# Mutating a minibinder against a dienelactone hydrolase family protein

The target is a bacterial dienelactone hydrolase family protein.

Target sequence: MDNAVAVGYCFGGAAVLELAHSGASLRGIVSVHGGLETPAGQDYQQTQANLLIQHGSADQAVSLGQFAALIAELESAGIKHEATSYSGAPHAFSVFGSDNYRADADAKAWQRFTEFLGEVTRG

Starting binder sequence: MTFKERKKEAEKLKKELERVLKKALERGKKIAEENGEKGNLAALKKGKVLLFFFFDEPVDEESFEKRLKEAEEILKNQ

Predicted complex (target, then binder):
């Protein structure tokens, strides 16, 4: 397993989940306010990475229903994961300069990411 | 290492992982095109650890440099 972590924001968040579907040999994969729907013909059966899912509870593009469905999918596949939905945070809550930026949620998400990074790269 | 130097290194490292990232990058590009935005990639290598950042719009360089330094410190003892 490569000592590597991928983190994706918005569209990058959906992209890194497809890395998980591919069975990429990564220690960790982090999706931040990304699309959570699993494309047809893909699943988490080959996933090797620990997953960190960071979602905004007020996200109008990616619903709480999709968030819950992802957690159920990961649990069914036996994939180690941690998932958090931040109260009041919309889509793109971590994007500086946007109307959707939420400093509190962004700070919490970043702090957890740095902790996760240290945890999964411990060698 | 500056943000620009890290972006140049990221392009080299992207080729190393191209097979693994191909579907994810295609998916990310499609979503960006549907929303009229450009994606960015940054990468950091420290010791034997690779960290890739995938985002769909330009980031504030000063804020991002602070975060890269924080990530570097976490990875320092890997």
């Amino acid at each position: 397993m490569d000592n590597a972590v991928a983190v994706g924001y918005c569209f990058g968040g959906a992209a890194v989940l497809e890395l998980a579907h591919s069975g990429a040999s990564l220690r960790g994969i982090v999706s931040v306010h990304g699309g959570l729907e699993t494309p047809a013909g893909q699943d988490y059966q080959q996933t090797q990475a620990n997953l960190l899912i960071q979602h905004g509870s007020a996200d109008q593009a990616v619903s709480l229903g999709q968030f819950a469905a992802l957690i159920a999918e990961l649990e069914s596949a036996g994939i180690k994961h941690e998932a958090t939905s931040y109260s009041g945070a919309p889509h793109a809550f971590s994007v500086f300069g946007s109307d959707n930026y939420r400093a509190d949620a962004d700070a919490k998400a970043w702090q957890r990411f740095t902790e996760f990074l240290g945890e999964v790269t411990r060698g | 290492m500056t943000f620009k130097e890290r972006k140049k290194e990221a392009e080299k490292l992207k080729k190393e992982l191209e097979r693994v990232l191909k579907k994810a990058l295609e998916r990310g590009k499609k979503i960006a095109e549907e929303n009229g935005e450009k994606g960015n990639l940054a990468a950091l290598k420290k010791g034997k650890v690779l960290l890739f950042f995938f985002f769909d719009e330009p980031v504030d360089e000063e804020s991002f440099e602070k975060r890269l330094k924080e990530a570097e410190e976490i990875l320092k003892n890997q």

Every structure and outcome here is a computed prediction, untested by experiment.

## The binder's second strand and neighboring helices

Candidate 1. Should the binder mutations p.Val49Ser + p.Ser63Arg be avoided?

Result: No, they boost predicted binding, and this candidate becomes the running best. On the binder's third helix, Ser63 only grazes target Phe96. The longer, positively charged arginine lies against target Phe96 and Tyr101, hydrogen-bonds to Tyr101 and forms a salt bridge with Asp106. On the second strand, position 49 trades contact with target Thr121 for a hydrogen bond to target Asn3. Either mutation could be responsible.

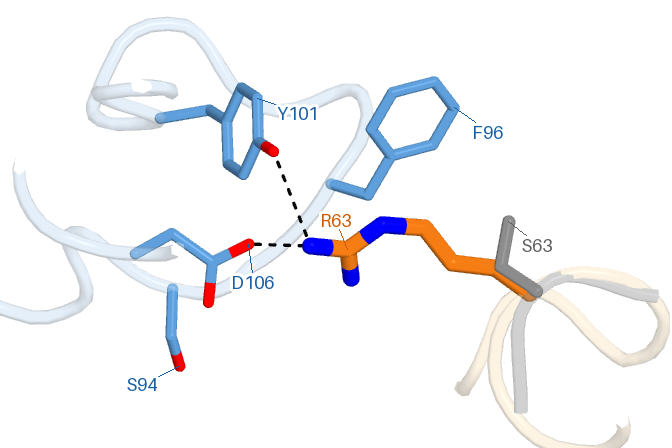
Close-up of p.Ser63Arg, with the old side chain gray, the new one orange, and target Ser94, Phe96, Tyr101 and Asp106 blue. Throughout, dashed lines are the polar contacts of just the one model drawn; the description keeps to bonds found in a majority of the models.

Candidate 2. In predicted binding, is p.Arg27Trp + p.Leu50Lys + p.Arg67Met an improvement or a regression over the running best?

Result: Neither; it performs on par and is not kept. Binder positions 27 and 67 lose their salt bridges to target Glu18 and Asp106, but touch Glu18 and Trp110 respectively. Binder Lys50 preserves the backbone hydrogen bonds to target Asn3 and Val5. Those two salt bridges appear dispensable in this combination.

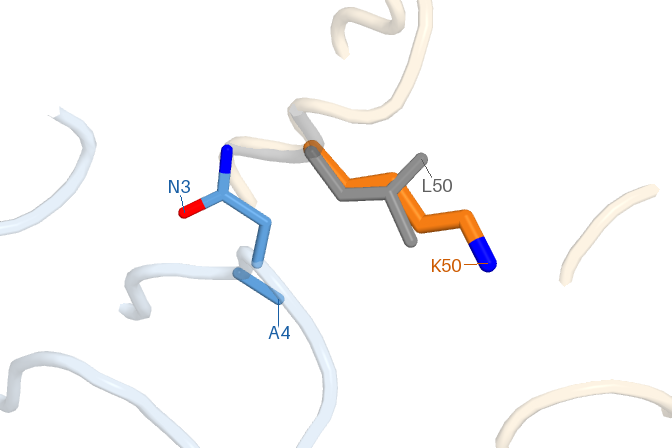
The p.Leu50Lys mutation beside target Asn3 and Ala4.

Candidate 3. Assume p.Ile31Val is introduced. Is binding predicted to drop?

Result: No, it is predicted to stay level, and the running best stands. On the binder's second helix, Ile31 touches target Phe11, Ala15 and Glu18, while the shorter valine makes no lasting contact. Binder Gln78 gains contact with target Gly118. The lost packing seems either minor or compensated.

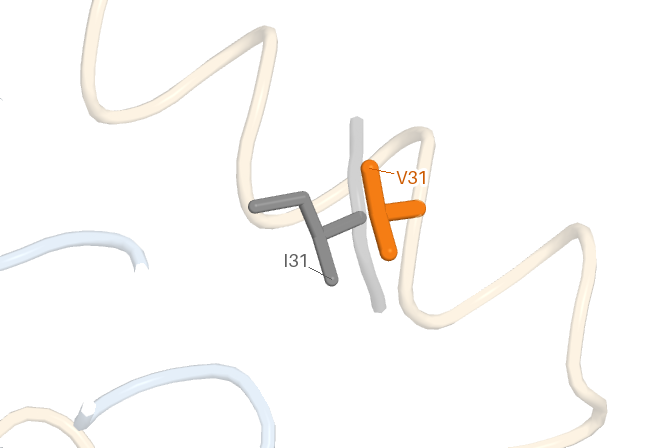
The p.Ile31Val mutation, with the old binder overlaid on the new pose and no target residue near enough to draw.

Candidate 4. Is the predicted effect of p.Leu50Phe + p.Phe52Asn on affinity enhancing, neutral or detrimental?

Result: Detrimental, so both are discarded. Binder Leu50 and Phe52 pair backbone to backbone with target Asn3, Val5 and Val7, and neither replacement holds a stable contact. Asparagine generally favors strands less than phenylalanine does, and a ring at 50 may fit poorly, so either could undo the pairing.

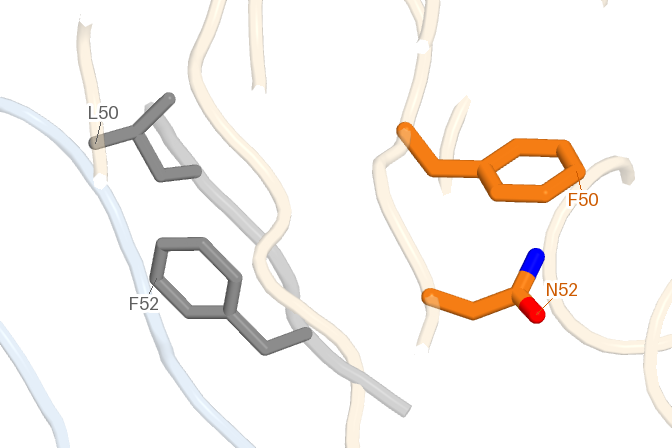
The p.Leu50Phe + p.Phe52Asn mutations, with the old binder overlaid on the new pose and no target residue near enough to draw.

Candidate 5. Does predicted binding get worse or better with p.Leu21Lys + p.Leu50Phe + p.Phe53Arg?

Result: Far worse, most likely, and the candidate is dropped. In the running best, binder Leu21 touches target Leu26, Leu50 pairs with the target's strand, and Phe53 rests against target Val7 and Trp110. The mutant cannot be placed reliably, so its contacts are unknown. Putting charges into two hydrophobic contacts is a plausible cause, as is the recurring Phe50.

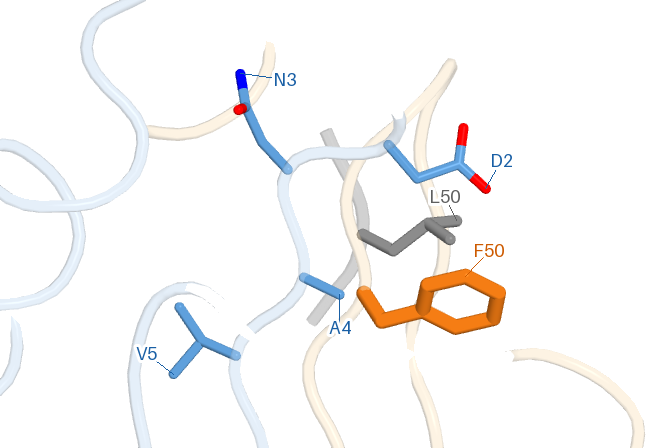
The p.Leu50Phe mutation with target Asp2, Asn3, Ala4 and Val5.

Candidate 6. Is p.Arg63Met + p.Leu75Ile expected to give the target a stronger partner than the running best?

Result: No, a weaker one is predicted, and neither mutation stays. Binder Met63 still touches target Phe96, but the uncharged side chain loses the bonds to Tyr101 and Asp106. Farther along the third helix, Ile75 keeps target Leu117 and loses Thr121. Both losses may contribute.

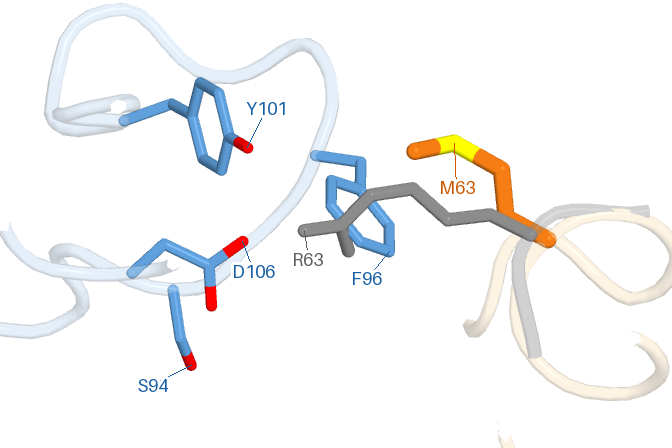
The p.Arg63Met mutation with target Ser94, Phe96, Tyr101 and Asp106.

## Around target Phe11, Val5 and Val7

Candidate 7. Should p.Ile31Arg be avoided?

Result: Not necessarily; it is predicted to be neutral, though it is not adopted. Arginine retains isoleucine's contact with target Phe11 but gives up Ala15 and Glu18. Together with the valine result, this suggests a tolerant position.

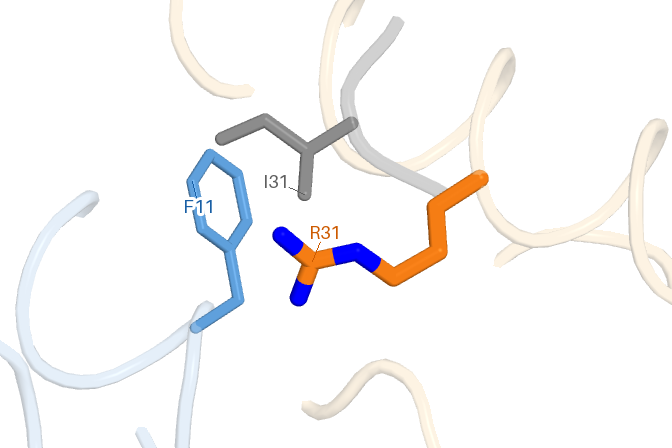
The p.Ile31Arg mutation near target Phe11, with the old binder overlaid on the new pose.

Candidate 8. In modelled binding, is p.Leu51Met an improvement or a regression?

Result: Neither; it matches the running best, which stays. At this strand position, both side chains nestle against target Val5, Phe113 and Leu117, so the patch seems to accept either similarly sized hydrophobic residue. Binder Phe53 loses contact with target Trp110 at no evident cost.

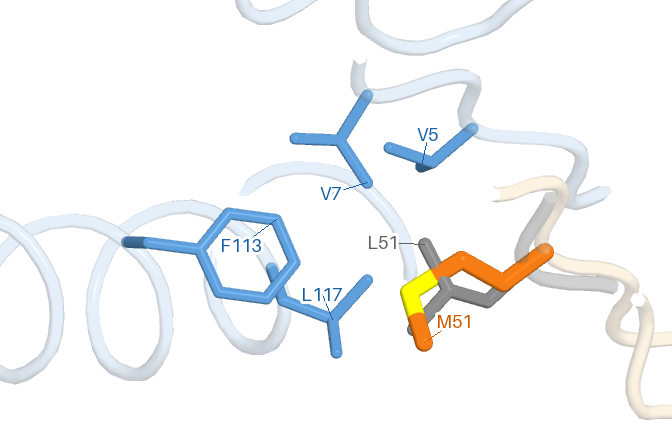
The p.Leu51Met mutation among target Val5, Val7, Phe113 and Leu117.

Candidate 9. Assume p.Ile31Val + p.Glu33Lys + p.Phe53Ile is introduced. Is binding predicted to drop?

Result: No, it is predicted to rise, and all three mutations enter the running best. Binder Val31 touches only target Phe11, and position 33 has no lasting target contact before or after. Binder Ile53 keeps target Val7 but loses Trp110. These contacts do not explain the gain, although isoleucine's general preference for strands may help.

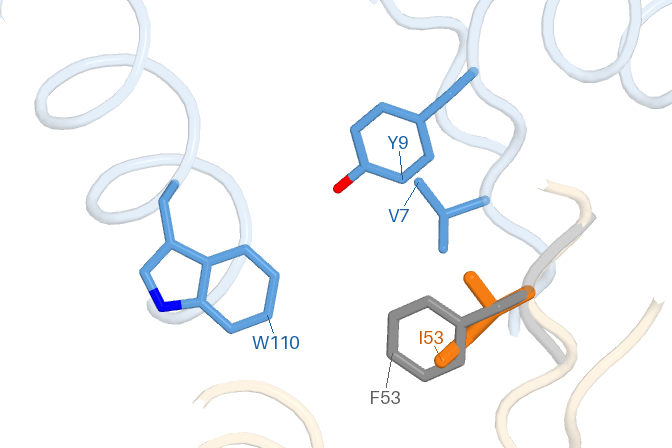
The p.Phe53Ile mutation with target Val7, Tyr9 and Trp110.

Candidate 10. How is the computed effect of p.Leu25Asn + p.Ala42Ile + p.Ile53Pro on affinity best classified: enhancing, neutral or detrimental?

Result: Detrimental, and the running best is unchanged. Binder position 53 loses target Val7, and binder Leu50 unpairs from target Asn3 and Val5. The binder repositions, with Ile42 of its first strand now pairing with target Val7 and its loop residue Asn25 meeting target Phe11. Proline, which lacks a backbone NH and disrupts strands, is the likeliest cause, but it is not tested alone.

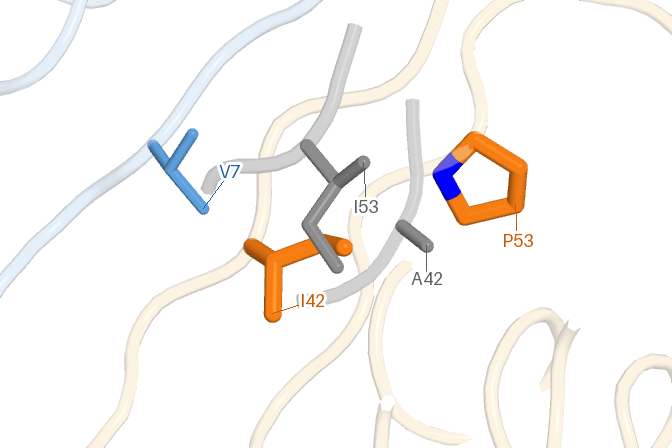
The p.Ala42Ile + p.Ile53Pro mutations near target Val7, with the old binder overlaid on the new pose.

## The binder's third helix

Candidate 11. Can you tell whether predicted binding gets worse or better with p.Leu75Val?

Result: Worse, most likely, so leucine stays. Binder Leu75 spans target Leu117 and Thr121, whereas valine, like isoleucine earlier, reaches only Leu117. Both replacements branch close to the backbone, which may limit their reach and suit the helix less well.

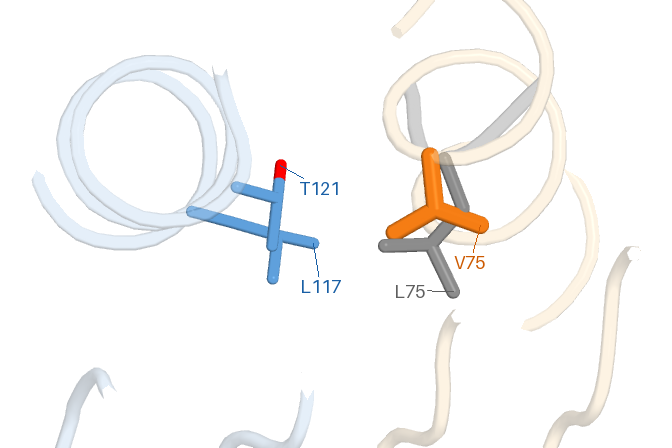
The p.Leu75Val mutation beside target Leu117 and Thr121.

Candidate 12. Could p.Arg27Leu + p.Lys48Gln + p.Arg63Ile give the target a stronger partner than the running best?

Result: No, the prediction is a weaker one, and it is set aside. Binder position 27 exchanges its salt bridge with target Glu18 for contact with Leu19, and loop position 48 loses a backbone hydrogen bond to target Asn3. Binder Ile63 keeps target Phe96 but cannot bond to Tyr101 or Asp106. That echoes Met63, though the mutations' effects cannot be separated.

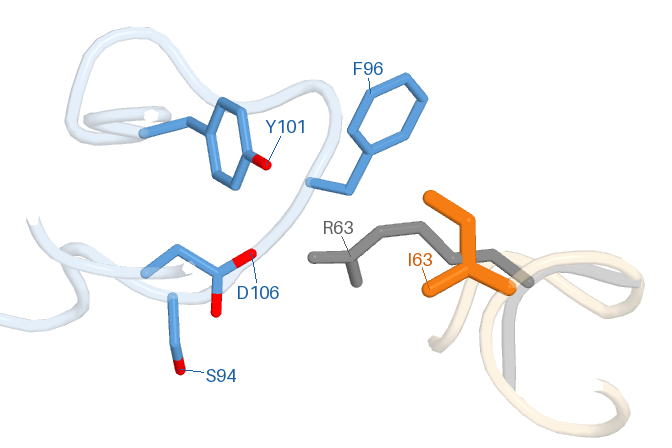
The p.Arg63Ile mutation with target Ser94, Phe96, Tyr101 and Asp106.

Candidate 13. Should p.Ser49Arg + p.Arg63Thr be avoided?

Result: Yes, predicted binding drops sharply, and the pair is rejected. It replaces the binder serine that bonds to target Asn3 and the arginine that engages target Tyr101 and Asp106. No trustworthy arrangement of the complex emerges, so crowding at 49 and lost reach and charge at 63 are only possible explanations.

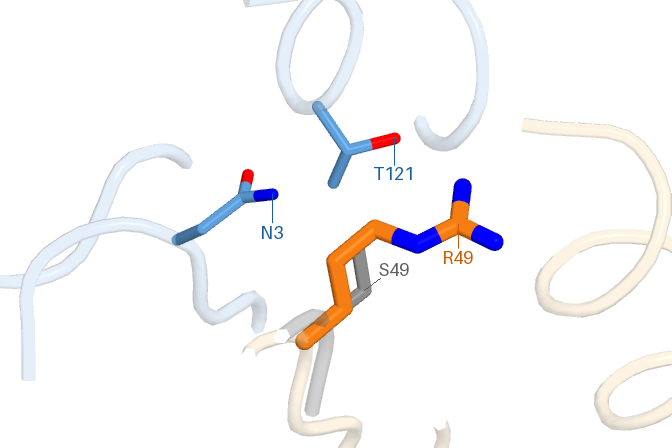
The p.Ser49Arg mutation with target Asn3 and Thr121.

Candidate 14. For predicted binding, is p.Ala71Leu an improvement or a regression?

Result: Neither; it is on par and is not carried forward. Binder Ala71 only brushes target Leu117, while the larger leucine reaches Trp110 and Phe113. Meanwhile, binder Leu75 loses its contact with target Thr121, and binder Gln78 loses its hydrogen bond to that residue. The gains and losses may cancel.

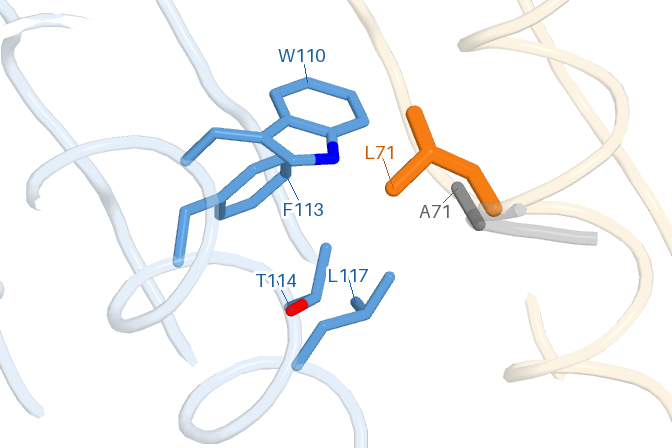
The p.Ala71Leu mutation among target Trp110, Phe113, Thr114 and Leu117.

## The binder's loops

Candidate 15. Assume p.Leu25Asp is introduced. Is binding predicted to drop?

Result: No, it is predicted to rise greatly, making this the running best. Binder Leu25 has no stable target contact, but Asp25 sits against target Ser22 and forms a backbone-to-backbone hydrogen bond with it. The binder shifts, so that its Arg19 forms a salt bridge with target Asp2 and its Val20 pairs with the backbone of target Ser25. Binder Phe52 loses target Ala6, and binder Gln78 its hydrogen bond to target Thr121. Because Asp25 bonds through its backbone, the side chain may act by favoring a different loop shape.

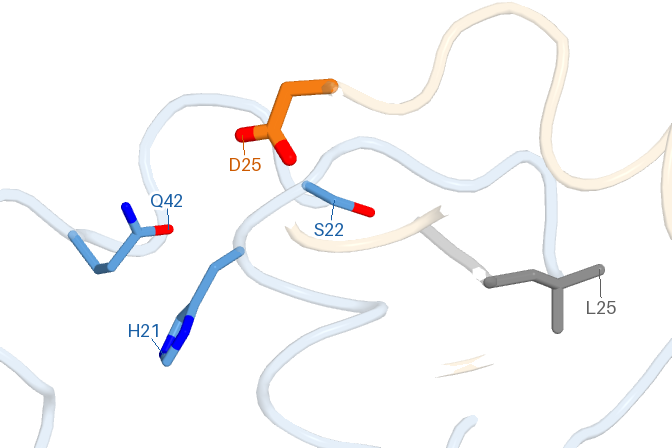
The p.Leu25Asp mutation near target His21, Ser22 and Gln42, with the old binder overlaid on the new pose.

Candidate 16. Is the modelled effect of p.Asp56Trp + p.Arg67Trp on affinity enhancing, neutral or detrimental?

Result: Strongly detrimental, and neither is kept. In the loop after the binder's second strand, Asp56 hydrogen-bonds to the backbone of target Phe11; tryptophan touches Cys10 and Phe11 without that bond. Binder Trp67 gives up the salt bridge to target Asp106 while spreading across Val7, Tyr9, Trp110 and Phe113 and bonding to Tyr9. Binder Ser49, Ile53 and Leu75 also lose contacts, suggesting that the added bulk disturbs the wider fit.

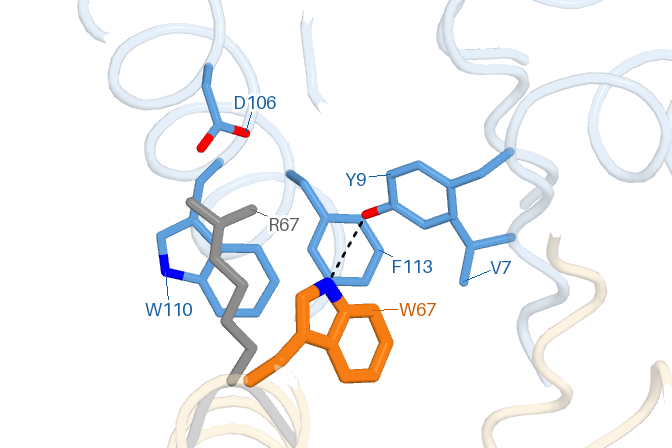
The p.Arg67Trp mutation among target Val7, Tyr9, Asp106, Trp110 and Phe113.

Candidate 17. Is binding expected to get worse or better with p.Asp56Ile + p.Ala71Leu + p.Ile74Asn?

Result: Far worse, most likely, so the running best holds. Binder Ile56 loses target Phe11 altogether, and polar Asn74 only skims target Thr114 and Leu117, where isoleucine fits closely. Binder Leu71 again reaches target Trp110 and Phe113. Since that mutation is neutral alone, suspicion falls on the other two.

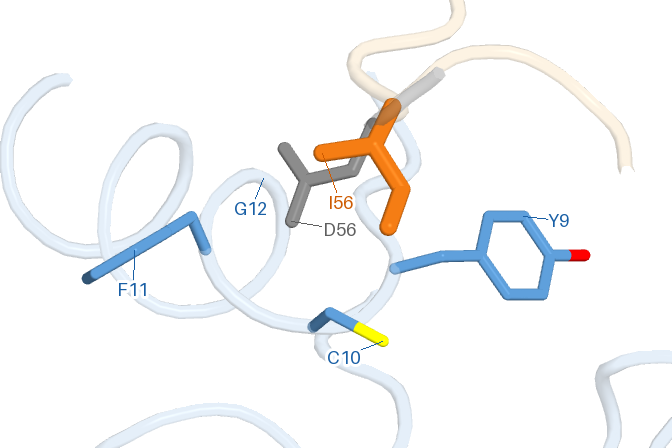
The p.Asp56Ile mutation with target Tyr9, Cys10, Phe11 and Gly12.

Candidate 18. Does p.Leu21Met + p.Asp56Ser give the target a stronger predicted partner than the running best?

Result: No, a much weaker one, which is discarded. Binder Ser56 touches target Phe11 but lacks the hydrogen bond to its backbone. Binder Met21 settles against target Leu19, which leucine hardly reaches. The binder also moves, and its Arg19 and Val20 lose their links to target Asp2 and Ser25. Either the movement or the missing bond could explain the decline.

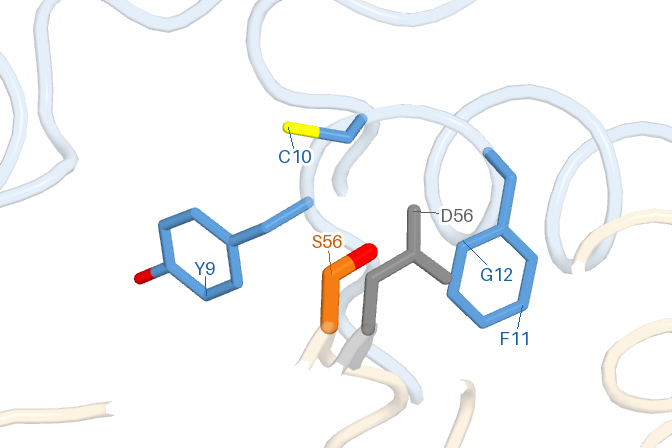
The p.Asp56Ser mutation with target Tyr9, Cys10, Phe11 and Gly12.

Candidate 19. Should p.Leu21Val + p.Phe52Leu + p.Phe55Thr be avoided?

Result: Yes, predicted binding falls steeply, and none is retained. Binder position 21 stays marginal, Leu52 preserves the strand pairing and adds target Ala6, and Thr55 sits more firmly against target Tyr9 as binder Ile53 loses it. These modest changes do not explain so large a fall.

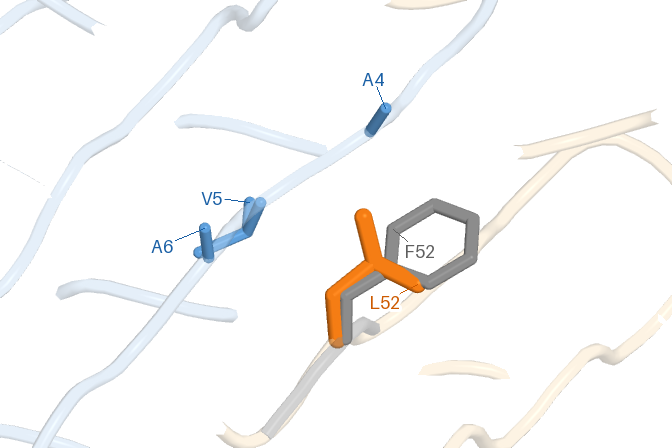
The p.Phe52Leu mutation beside target Ala4, Val5 and Ala6.

## The whole interface

The overall best is candidate 15, carrying p.Leu25Asp + p.Ile31Val + p.Glu33Lys + p.Val49Ser + p.Phe53Ile + p.Ser63Arg. It is predicted to bind far better than the starting design, and its interface is modelled with confidence.

Final binder sequence: MTFKERKKEAEKLKKELERVLKKADERGKKVAKENGEKGNLAALKKGKSLLFIFFDEPVDEERFEKRLKEAEEILKNQ

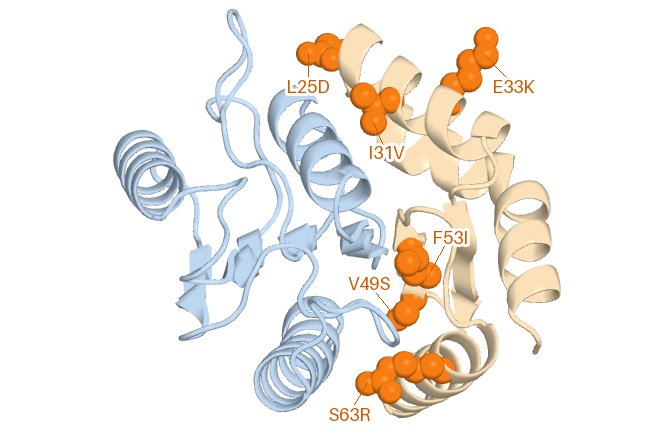
The final complex, with the target pale blue, the binder pale orange, and side chains that differ from the start as orange spheres.

The predictions favor a binder strand whose positions 50, 52 and 54 pair with the target backbone from Asn3 to Tyr9. Between them belong hydrophobic side chains: leucine or methionine at 51, and isoleucine at 53. Serine at binder position 49 adds a hydrogen bond to target Asn3.

On the binder's third helix, they favor arginine at 63, which reaches target Tyr101 and Asp106, and hydrophobic Ile74 and Leu75 against target Thr114, Leu117 and Thr121. In the binder's loops, they favor aspartate at 25, beside target Ser22, and at 56, beside the backbone of target Phe11. Single mutations support Asp25 and Leu75, whereas the evidence for Asp56, Arg63 and Ile74 comes from combinations. Binder position 31 is comparatively free.

The predictions argue against valine at 75 and against combinations that replace Asp56, Arg63 or Phe52, put phenylalanine at 50, or put proline or arginine at 53. Added bulk at 67 or 71 brings no predicted gain in these candidates, even where it touches more of the target.